# Antibody variants against an XRE-family helix-turn-helix domain

The target was the XRE-family HTH domain of a DNA-binding transcriptional regulator from Coprobacillaceae.

Target sequence: MYNNFNLRIGQYLKNARKKNGLTQEELGKMIGKSKAWYVDIERGKNNLYFSDAKSLCEALNIDINELAKYAGGNDFHPKK

Starting antibody Fv, heavy and light chains each numbered sequentially: VH: QVQLQQSDAELVKPGASVKISCKASGYTFTDINLHWVKQKPEQGLEWIGYIDAGSGSTKYNEKFKGKATLTADKSSSTAYMQLNSLTSEDSAVYFCKMLINRYWGQGTTLTVSS VL: DIVMTQSQKFMSTSLGNRVSVTCKASQNVRLNLAWFQQKPGQSPKTLIYSASVRASGVPDRFTGSGSGTDFTLTINNVQSEDLAEYFCQQLKINPLTFGGGTKLEIK

Predicted complex (target, then binder):
């Protein structure tokens, strides 16, 4: 399901991945996921579970709190 | 398919400057951080710094500030490292790396000799 | 700076054996660790990134393990083409420092 929060997560991860010089497949492998799974995250298609967000941020050496702040930009509202 | 092609070996005199190039192909140049590494036979590998090829922003190892200057030319997809005030300690093989873990140029040998 | 230590500068082994190359970081680098192979006269080649992920085209006999400060590159079933020097590099904190290298000789 596409929404602004998931789209912004995908944008942040895509930029960090490219700056680290990783393909989508390589990053998926780093956290035990398929290329297709990661592609859907980057496109904002699927929700990102917290455990997977933690794994991705570790692999990319980025701060999960900064990812959350970016994803929650002007339109972010937590969902139940 | 990704390739980093570095400029040819250089023989230069102490005190001179040299500019080593690294031409990238097979990847979008502006999407990368391009890193530079120095290798001397008995001293191993040293990270010099990187340039964000999109923004031109740089990061340097403090050891190489003042020695190395990193630039990028988007129109030619080429990064450059200029080394100043050369001494024999600068004689080494220099590599560019397109991605932090993955792609290495072929290396450029610099010989500083009187 | 984070100091990367490869305590063994030289290692010698026989074909078919298993060898382990170690790398210690002076600070916690989590999983931000890569392994490179450099054969004589060649550019380094990436073997492992993110401590345990094999780069494309790297044989299964190469495995990486560890996290934090202690890392191991294991080469199973050593082949003659594995004659090389092996380096670790931490990728967490600038400057992105390398280990001193371990030269593997094949008897």
């Amino acid at each position: 399901m596409y929404n602004n929060f998931n789209l912004r997560i995908g944008q942040y991860l895509k930029n960090a991945r490219k700056k680290n010089g990783l393909t989508q497949e390589e990053l998926g492998k780093m956290i035990g996921k398929s290329k297709a799974w990661y592609v859907d995250i980057e496109r904002g298609k699927n929700n990102l579970y917290f455990s997977d967000a933690k794994s991705l941020c570790e692999a990319l050496n980025i701060d999960i709190n900064e990812l959350a702040k970016y994803a929650g930009g002007n339109d972010f509202h937590p969902k139940k | 398919q990704v390739q980093l092609q570095q400029s040819d070996a250089e023989l230069v005199k102490p005190g001179a400057s040299v500019k080593i190039s690294c031409k990238a192909s097979g990847y979008t140049f502006t999407d990368i951080n391009l890193h530079w590494v120095k290798q001397k036979p008995e001293q191993g590998l040293e990270w010099i710094g990187y340039i964000d090829a999109g923004s031109g922003s740089t990061k340097y190892n403090e050891k190489f500030k003042g020695k190395a200057t990193l630039t990028a030319d988007k129109s030619s997809s080429t990064a450059y490292m200029q080394l100043n005030s050369l001494t024999s300690e600068d004689s080494a093989v220099y590599f560019c790396k397109m991605l932090i873990n993955r792609y290495w140029g072929q290396g450029t040998t610099l010989t500083v000799s009187s | 700076d984070i100091v990367m230590t490869q305590s063994q500068k030289f290692m010698s082994t026989s074909l078919g054996n298993r060898v382990s190359v170690t790398c210690k970081a002076s600070q916690n680098v989590r999983l931000n660790l890569a392994w490179f192979q450099q054969k004589p006269g060649q550019s380094p080649k990436t073997l492992i990134y993110s401590a345990s992920v094999r780069a494309s085209g790297v044989p299964d006999r190469f495995t990486g393990s560890g996290s934090g400060t202690d890392f191991t590159l294991t080469i199973n079933n050593v082949q003659s083409e594995d004659l090389a020097e092996y380096f670790c590099q931490q990728l967490k904190i600038n400057p992105l420092t390398f280990g001193g290298g371990t030269k593997l000789e094949i008897k």

All structures and effects of sequence changes were inferred from computer predictions, not measured.

## The loops facing target K18 to G21 and the light-chain flank

The first variant combined heavy D52S and L99N with light V53F and K92T, and the predicted effect was to reduce binding. In the starting design, which remained the template, heavy D52 formed a salt bridge with target K19 and heavy L99 lay against target G21. Serine could not supply that charge, but the variant had no reliable pose in which to trace the cause.

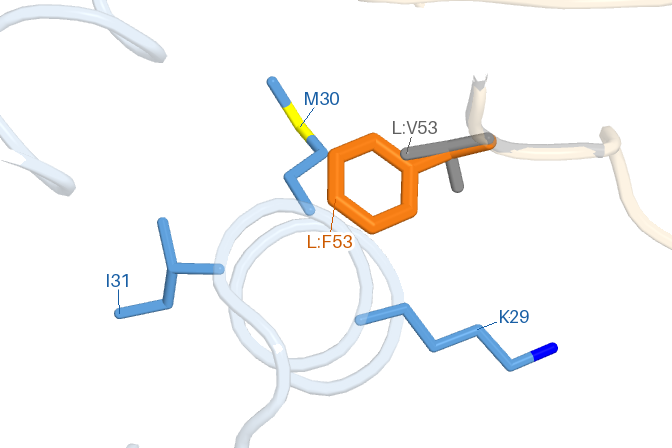
Light V53F near target K29, M30 and I31, overlaid on the earlier pose, with old side chains gray, new ones orange and target residues blue. Only one of the repeated predictions is pictured each time, with dashes for its possible hydrogen bonds; a bond that most other predictions lack is treated as absent in the text.

The variant with heavy N33L and light Y49D and S50N probably bound worse, by the prediction, and was set aside. Its placement was uncertain. Light Y49 had rested on target E26 and M30, so aspartate may have brought a repelling charge near the glutamate.

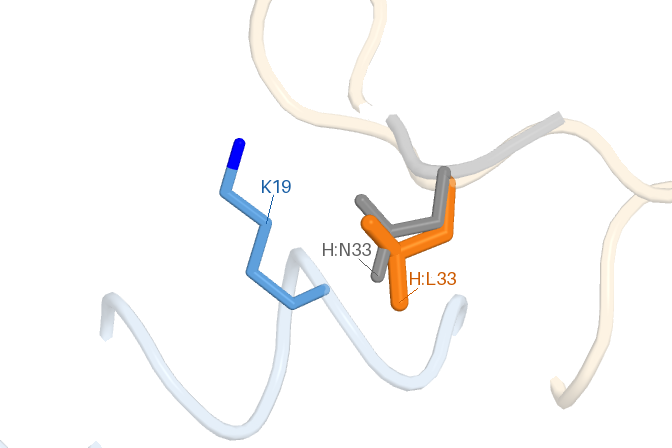
Heavy N33L beside target K19, overlaid on the earlier pose.

Modeling suggested that heavy N33D, I100P and R102Y with light L91F loosened binding relative to the template. No dependable complex emerged. Heavy I100 had packed against target N20, and proline would restrict the backbone there, while tyrosine could not reproduce the salt bridge from heavy R102 to target E26.

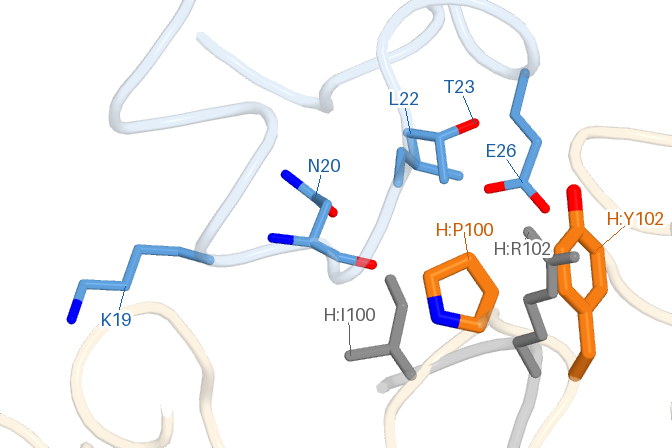
Heavy I100P and R102Y with target K19, N20, L22, T23 and E26, overlaid on the earlier pose.

A variant carrying heavy D52E and I100T with light Y49F lost predicted affinity. These replacements were modest: a longer acid facing target K19, a smaller polar branch at target N20 and a ring without its hydroxyl over target E26 and M30. With the pose unresolved, none could be singled out.

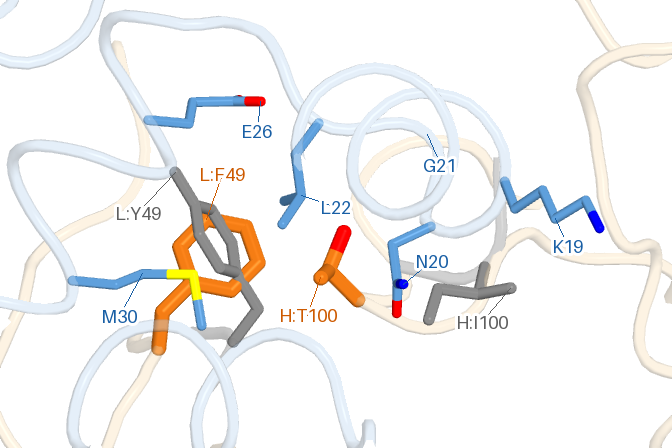
Light Y49F and heavy I100T with target K19 to L22, E26 and M30.

Swapping in heavy D31I, N33D and D52E gave a weaker predicted binder. The original residues all touched target K18 or K19. Isoleucine removed an acid beside the first lysine, and adding one beside the second evidently did not rescue the combination, which could not be placed with confidence.

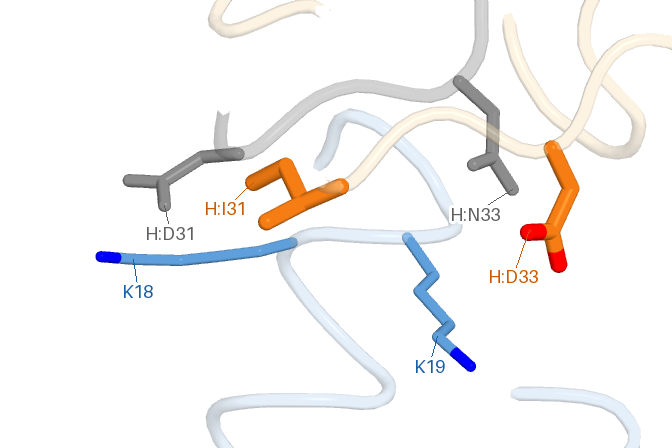
Heavy D31I and N33D beside target K18 and K19.

According to the model, heavy L99Q and I100L with light Y49H decreased binding. The replacements reshaped the surfaces that had met target G21, N20, E26 and M30, and left no trustworthy pose to explain the decline.

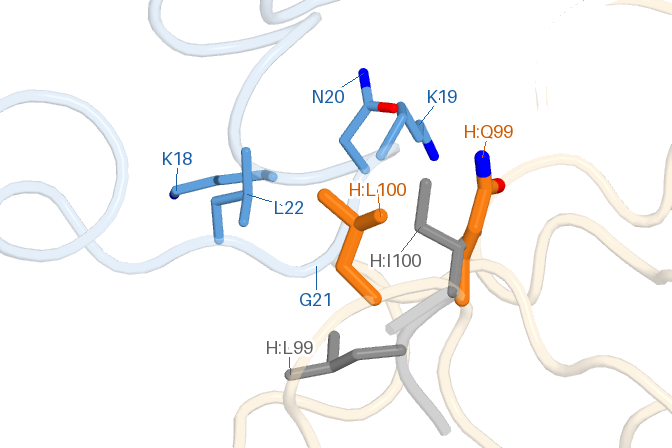
Heavy L99Q and I100L with target K18 to L22, overlaid on the earlier pose.

Together, heavy D31F, I100V and N101S were predicted to reduce binding. Phenylalanine removed the acid near target K18, valine shortened the side chain against target N20, and serine replaced a residue that only grazed target L22. The new contacts could not be established.

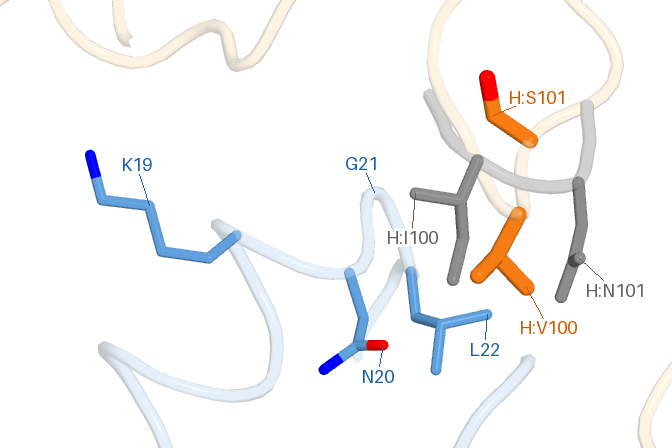
Heavy I100V and N101S with target K19 to L22, overlaid on the earlier pose.

The variant with heavy N33Y and light N32Q and V53I was expected to bind worse. The original light-chain residues had only brushed target E58, A59 and K29, whereas heavy N33 packed on target K19. A bulky ring may have fitted poorly there, although the uncertain pose left this open.

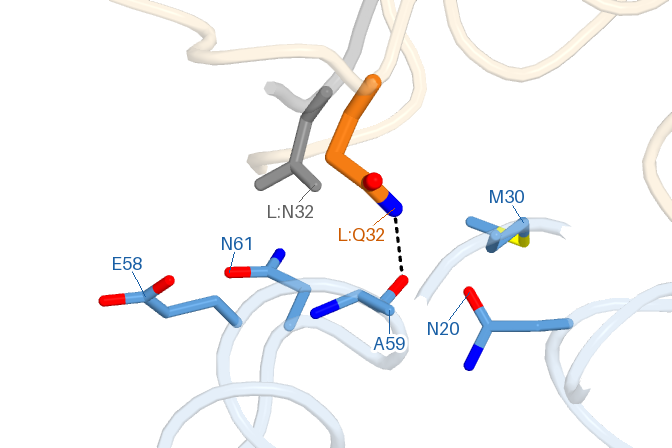
Light N32Q with target N20, M30, E58, A59 and N61.

The modeling indicated looser binding for heavy D52N, L99Y and I100N with light Y49M, so the starting design was still the template. Asparagine at heavy 52 kept roughly the shape of aspartate but lacked its charge for target K19. The other replacements also altered contact residues, and no convincing pose separated their effects.

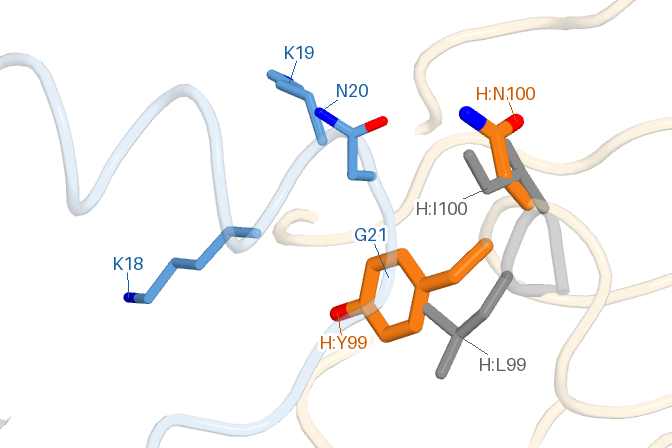
Heavy L99Y and I100N with target K18 to G21, overlaid on the earlier pose.

## Target K18, N20 and the neighboring helices

The variant with heavy Y27Q, D31E and L99R gained predicted affinity and became the template. Heavy Q27 hydrogen-bonded to the backbone of target K18, which tyrosine had scarcely reached. Heavy E31 kept its packing on that lysine and added a salt bridge, plausibly through its greater reach.

Heavy R99 packed against and hydrogen-bonded to target N20, where leucine had instead met target G21. Heavy M98 now covered that glycine, and heavy I100 formed a backbone-to-backbone hydrogen bond with target N20. Longer or more polar side chains seemed to suit this end of the helix, though the credit belonged to the set.

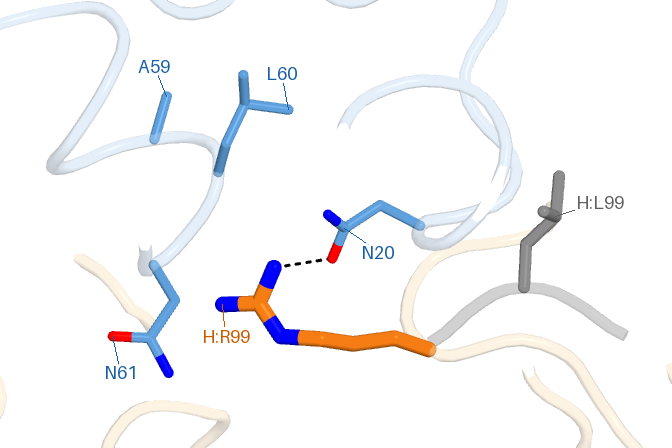
Heavy L99R with target N20, A59, L60 and N61, the old binder overlaid on the new pose.

Introducing heavy D52E with light R30I and Y49G produced a far weaker predicted binder, which was discarded. No reliable pose remained. In the template, light R30 formed a salt bridge with target E58, which isoleucine could not do, and light Y49 covered target E26 and M30, which glycine would leave bare. The longer heavy E52 may also have disturbed the pairing with target K19.

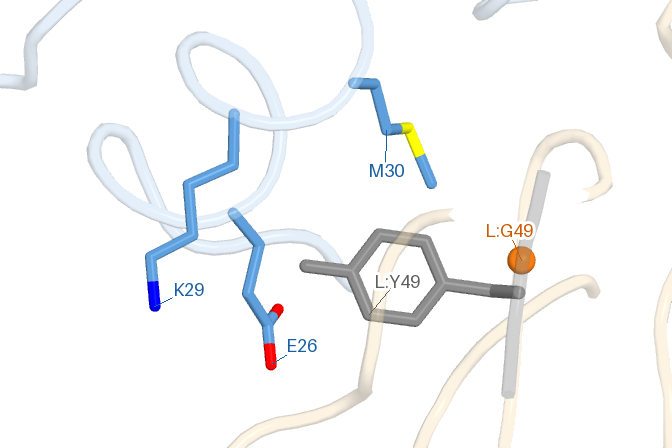
Light Y49G beside target E26, K29 and M30.

According to the model, heavy N33Q and N101H with light N32Q and S50N increased binding, and this variant became the template. Heavy H101 packed on target G21 and made a backbone-to-backbone hydrogen bond with target N20, residues the asparagine had only skimmed. Light N50 stayed against target M30 and added a hydrogen bond to its backbone, probably helped by the amide's extra reach. Heavy Q33 preserved packing on target K19, while light Q32 remained at the fringe of target E58 and N61.

Both light-chain replacements had appeared earlier in variants predicted to bind worse, showing how little a combination's outcome says about each member.

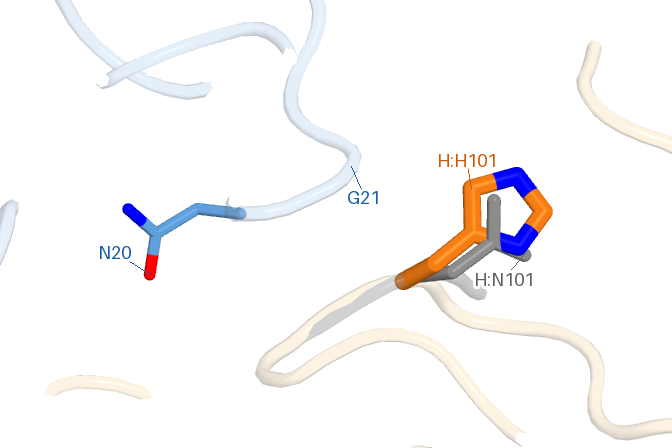
Heavy N101H beside target N20 and G21.

The predicted effect of heavy I100H with light Y49I was to boost binding, and both were carried into the template. Histidine retained the backbone hydrogen bond with target N20 and the packing on target N20 and L22. Light I49 still met target E26 and M30 but gave up the tyrosine's contact with target L22. Nearby, the backbone of light S56 gained a hydrogen bond to target E26. The smaller residue may have let that loop settle closer, but the contacts did not reveal which replacement mattered more.

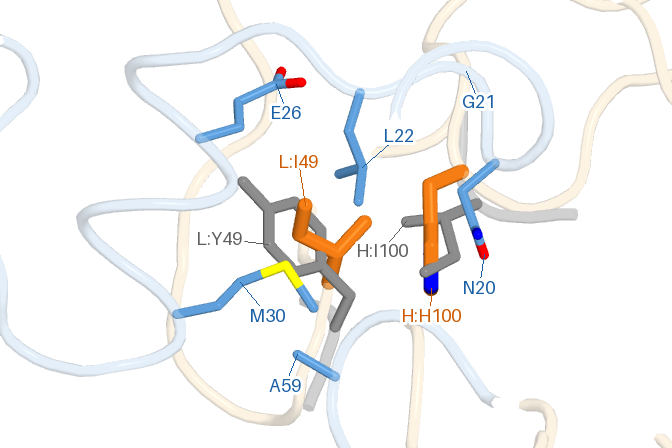
Heavy I100H and light Y49I with target N20 to L22, E26, M30 and A59.

## The heavy-chain loops and the salt bridges

The variant with heavy T30I and I32L probably bound worse, by the prediction, and was not kept. Both original residues had lightly touched target K19, and neither replacement held a steady contact. Heavy E31 also lost its packing on target K18, as did heavy D52 on target K19, while light R30 came near the like charge of target K54. These peripheral positions may have helped align their neighbors.

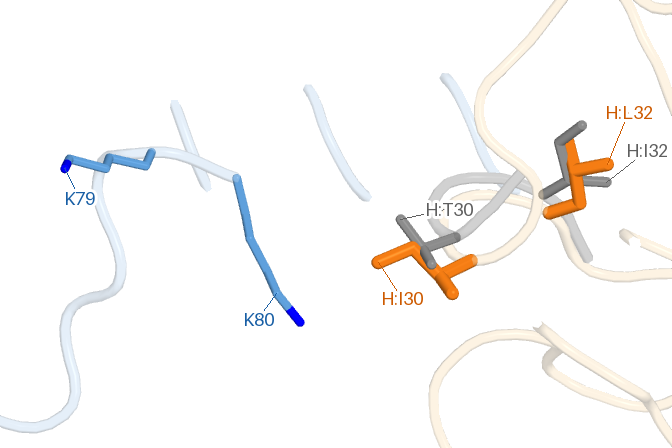
Heavy T30I and I32L with target K79 and K80.

The modeled complex suggested that heavy E31D, Q33N and H100I with light R30G greatly loosened binding, so the template stood. The heavy-chain replacements restored starting residues and kept their contacts. Heavy D31 and T30 even added backbone hydrogen bonds with target K19, although heavy D52 no longer packed on it. Light G30, however, lost the salt bridge with target E58. That loss was a plausible cause, since light R30I had also accompanied a large predicted decline, but neither was tested alone.

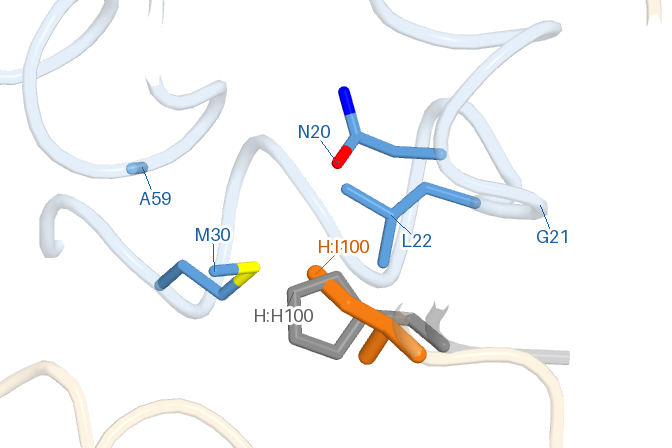
Heavy H100I with target N20 to L22, M30 and A59.

The variant with heavy S57R and R99Y lost much of its predicted affinity and was rejected. Heavy 57 made no lasting contact as either residue. Heavy Y99 still packed on target N20 but lost the arginine's hydrogen bond to it and its packing on target N61, and heavy E31 no longer packed on target K18. A rigid ring apparently could not stand in for a long, flexible hydrogen-bond donor.

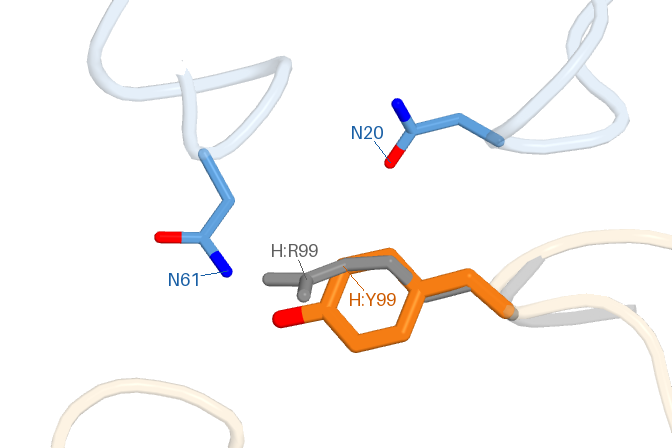
Heavy R99Y beside target N20 and N61.

## The light chain at target E26 and M30

Swapping in light N50L and S56H gave a far weaker predicted binder, leaving the template unchanged. Leucine still packed on target M30 but could not hydrogen-bond to its backbone. Histidine kept the backbone hydrogen bond to target E26 but lost the one made by serine's hydroxyl. This patch therefore seemed to need well-placed polar groups as well as packing.

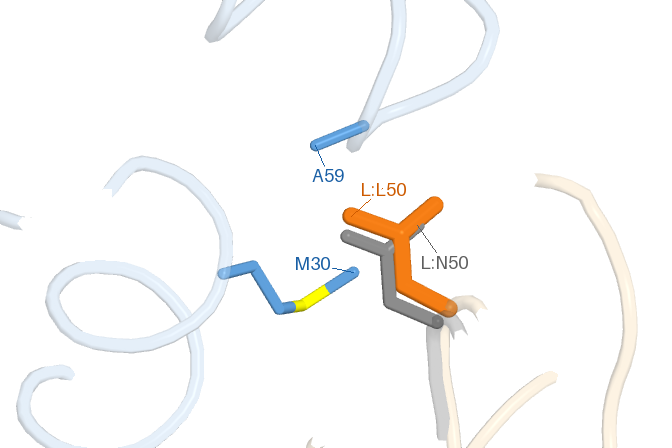
Light N50L beside target M30 and A59.

According to the model, heavy S55I with light Q32S, I49L and A55S left binding about the same, and the template was retained. Light S32 lost the hydrogen bond that glutamine had by then formed with the backbone of target E58. Light L49 kept contact with target E26 but not M30. Heavy 55 stayed clear of the target, and light 55 still only grazed target E26. The lost contacts may have been dispensable, since no new ones accounted for the outcome.

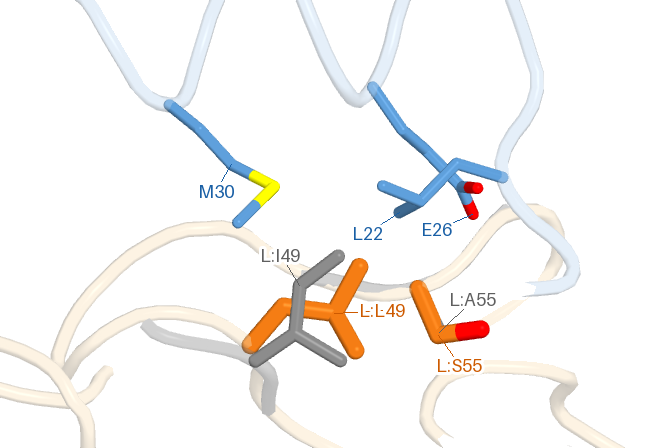
Light I49L and A55S with target L22, E26 and M30.

## The assembled interface

The best design was the template established by heavy I100H and light Y49I. It also carried heavy Y27Q, D31E, N33Q, L99R and N101H and light N32Q and S50N. It had a confidently modeled interface and was predicted to bind far better than the starting design.

Final sequence: VH: QVQLQQSDAELVKPGASVKISCKASGQTFTEIQLHWVKQKPEQGLEWIGYIDAGSGSTKYNEKFKGKATLTADKSSSTAYMQLNSLTSEDSAVYFCKMRHHRYWGQGTTLTVSS VL: DIVMTQSQKFMSTSLGNRVSVTCKASQNVRLQLAWFQQKPGQSPKTLIINASVRASGVPDRFTGSGSGTDFTLTINNVQSEDLAEYFCQQLKINPLTFGGGTKLEIK

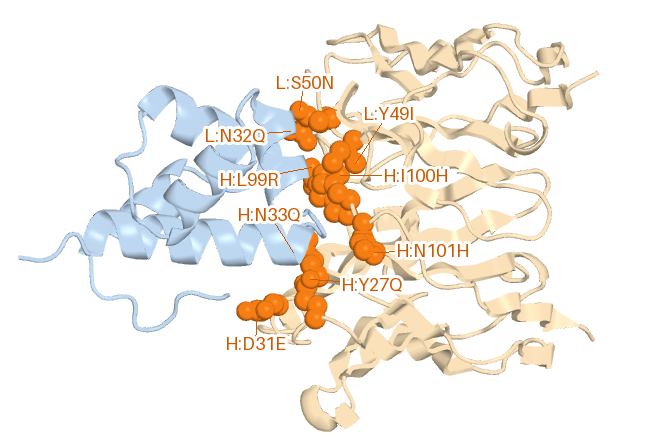
The whole final complex, with the target pale blue, the binder pale orange and side chains that differ from the start as orange spheres.

At target K18 and K19, the predictions favored acids for salt bridges, glutamate at heavy 31 and aspartate at heavy 52, supported by glutamines at heavy 27 and 33. At target N20 to L22, they favored a long hydrogen-bond donor, arginine, at heavy 99, with heavy M98 and H100 providing packing and the latter a backbone hydrogen bond. Along target E26 to M30, they favored a branched aliphatic residue at light 49, packing from light V53, and small polar side chains at light 50 and 56, namely asparagine and serine. Light R30 supplied the positive charge opposite target E58.

The predictions disfavored combinations that replaced heavy D52, even with glutamate, removed light R30, put tyrosine at heavy 99, altered heavy T30 and I32, or gave up the side-chain hydrogen bonds at light 50 and 56. Because every variant carried several replacements, these preferences were inferences from combinations.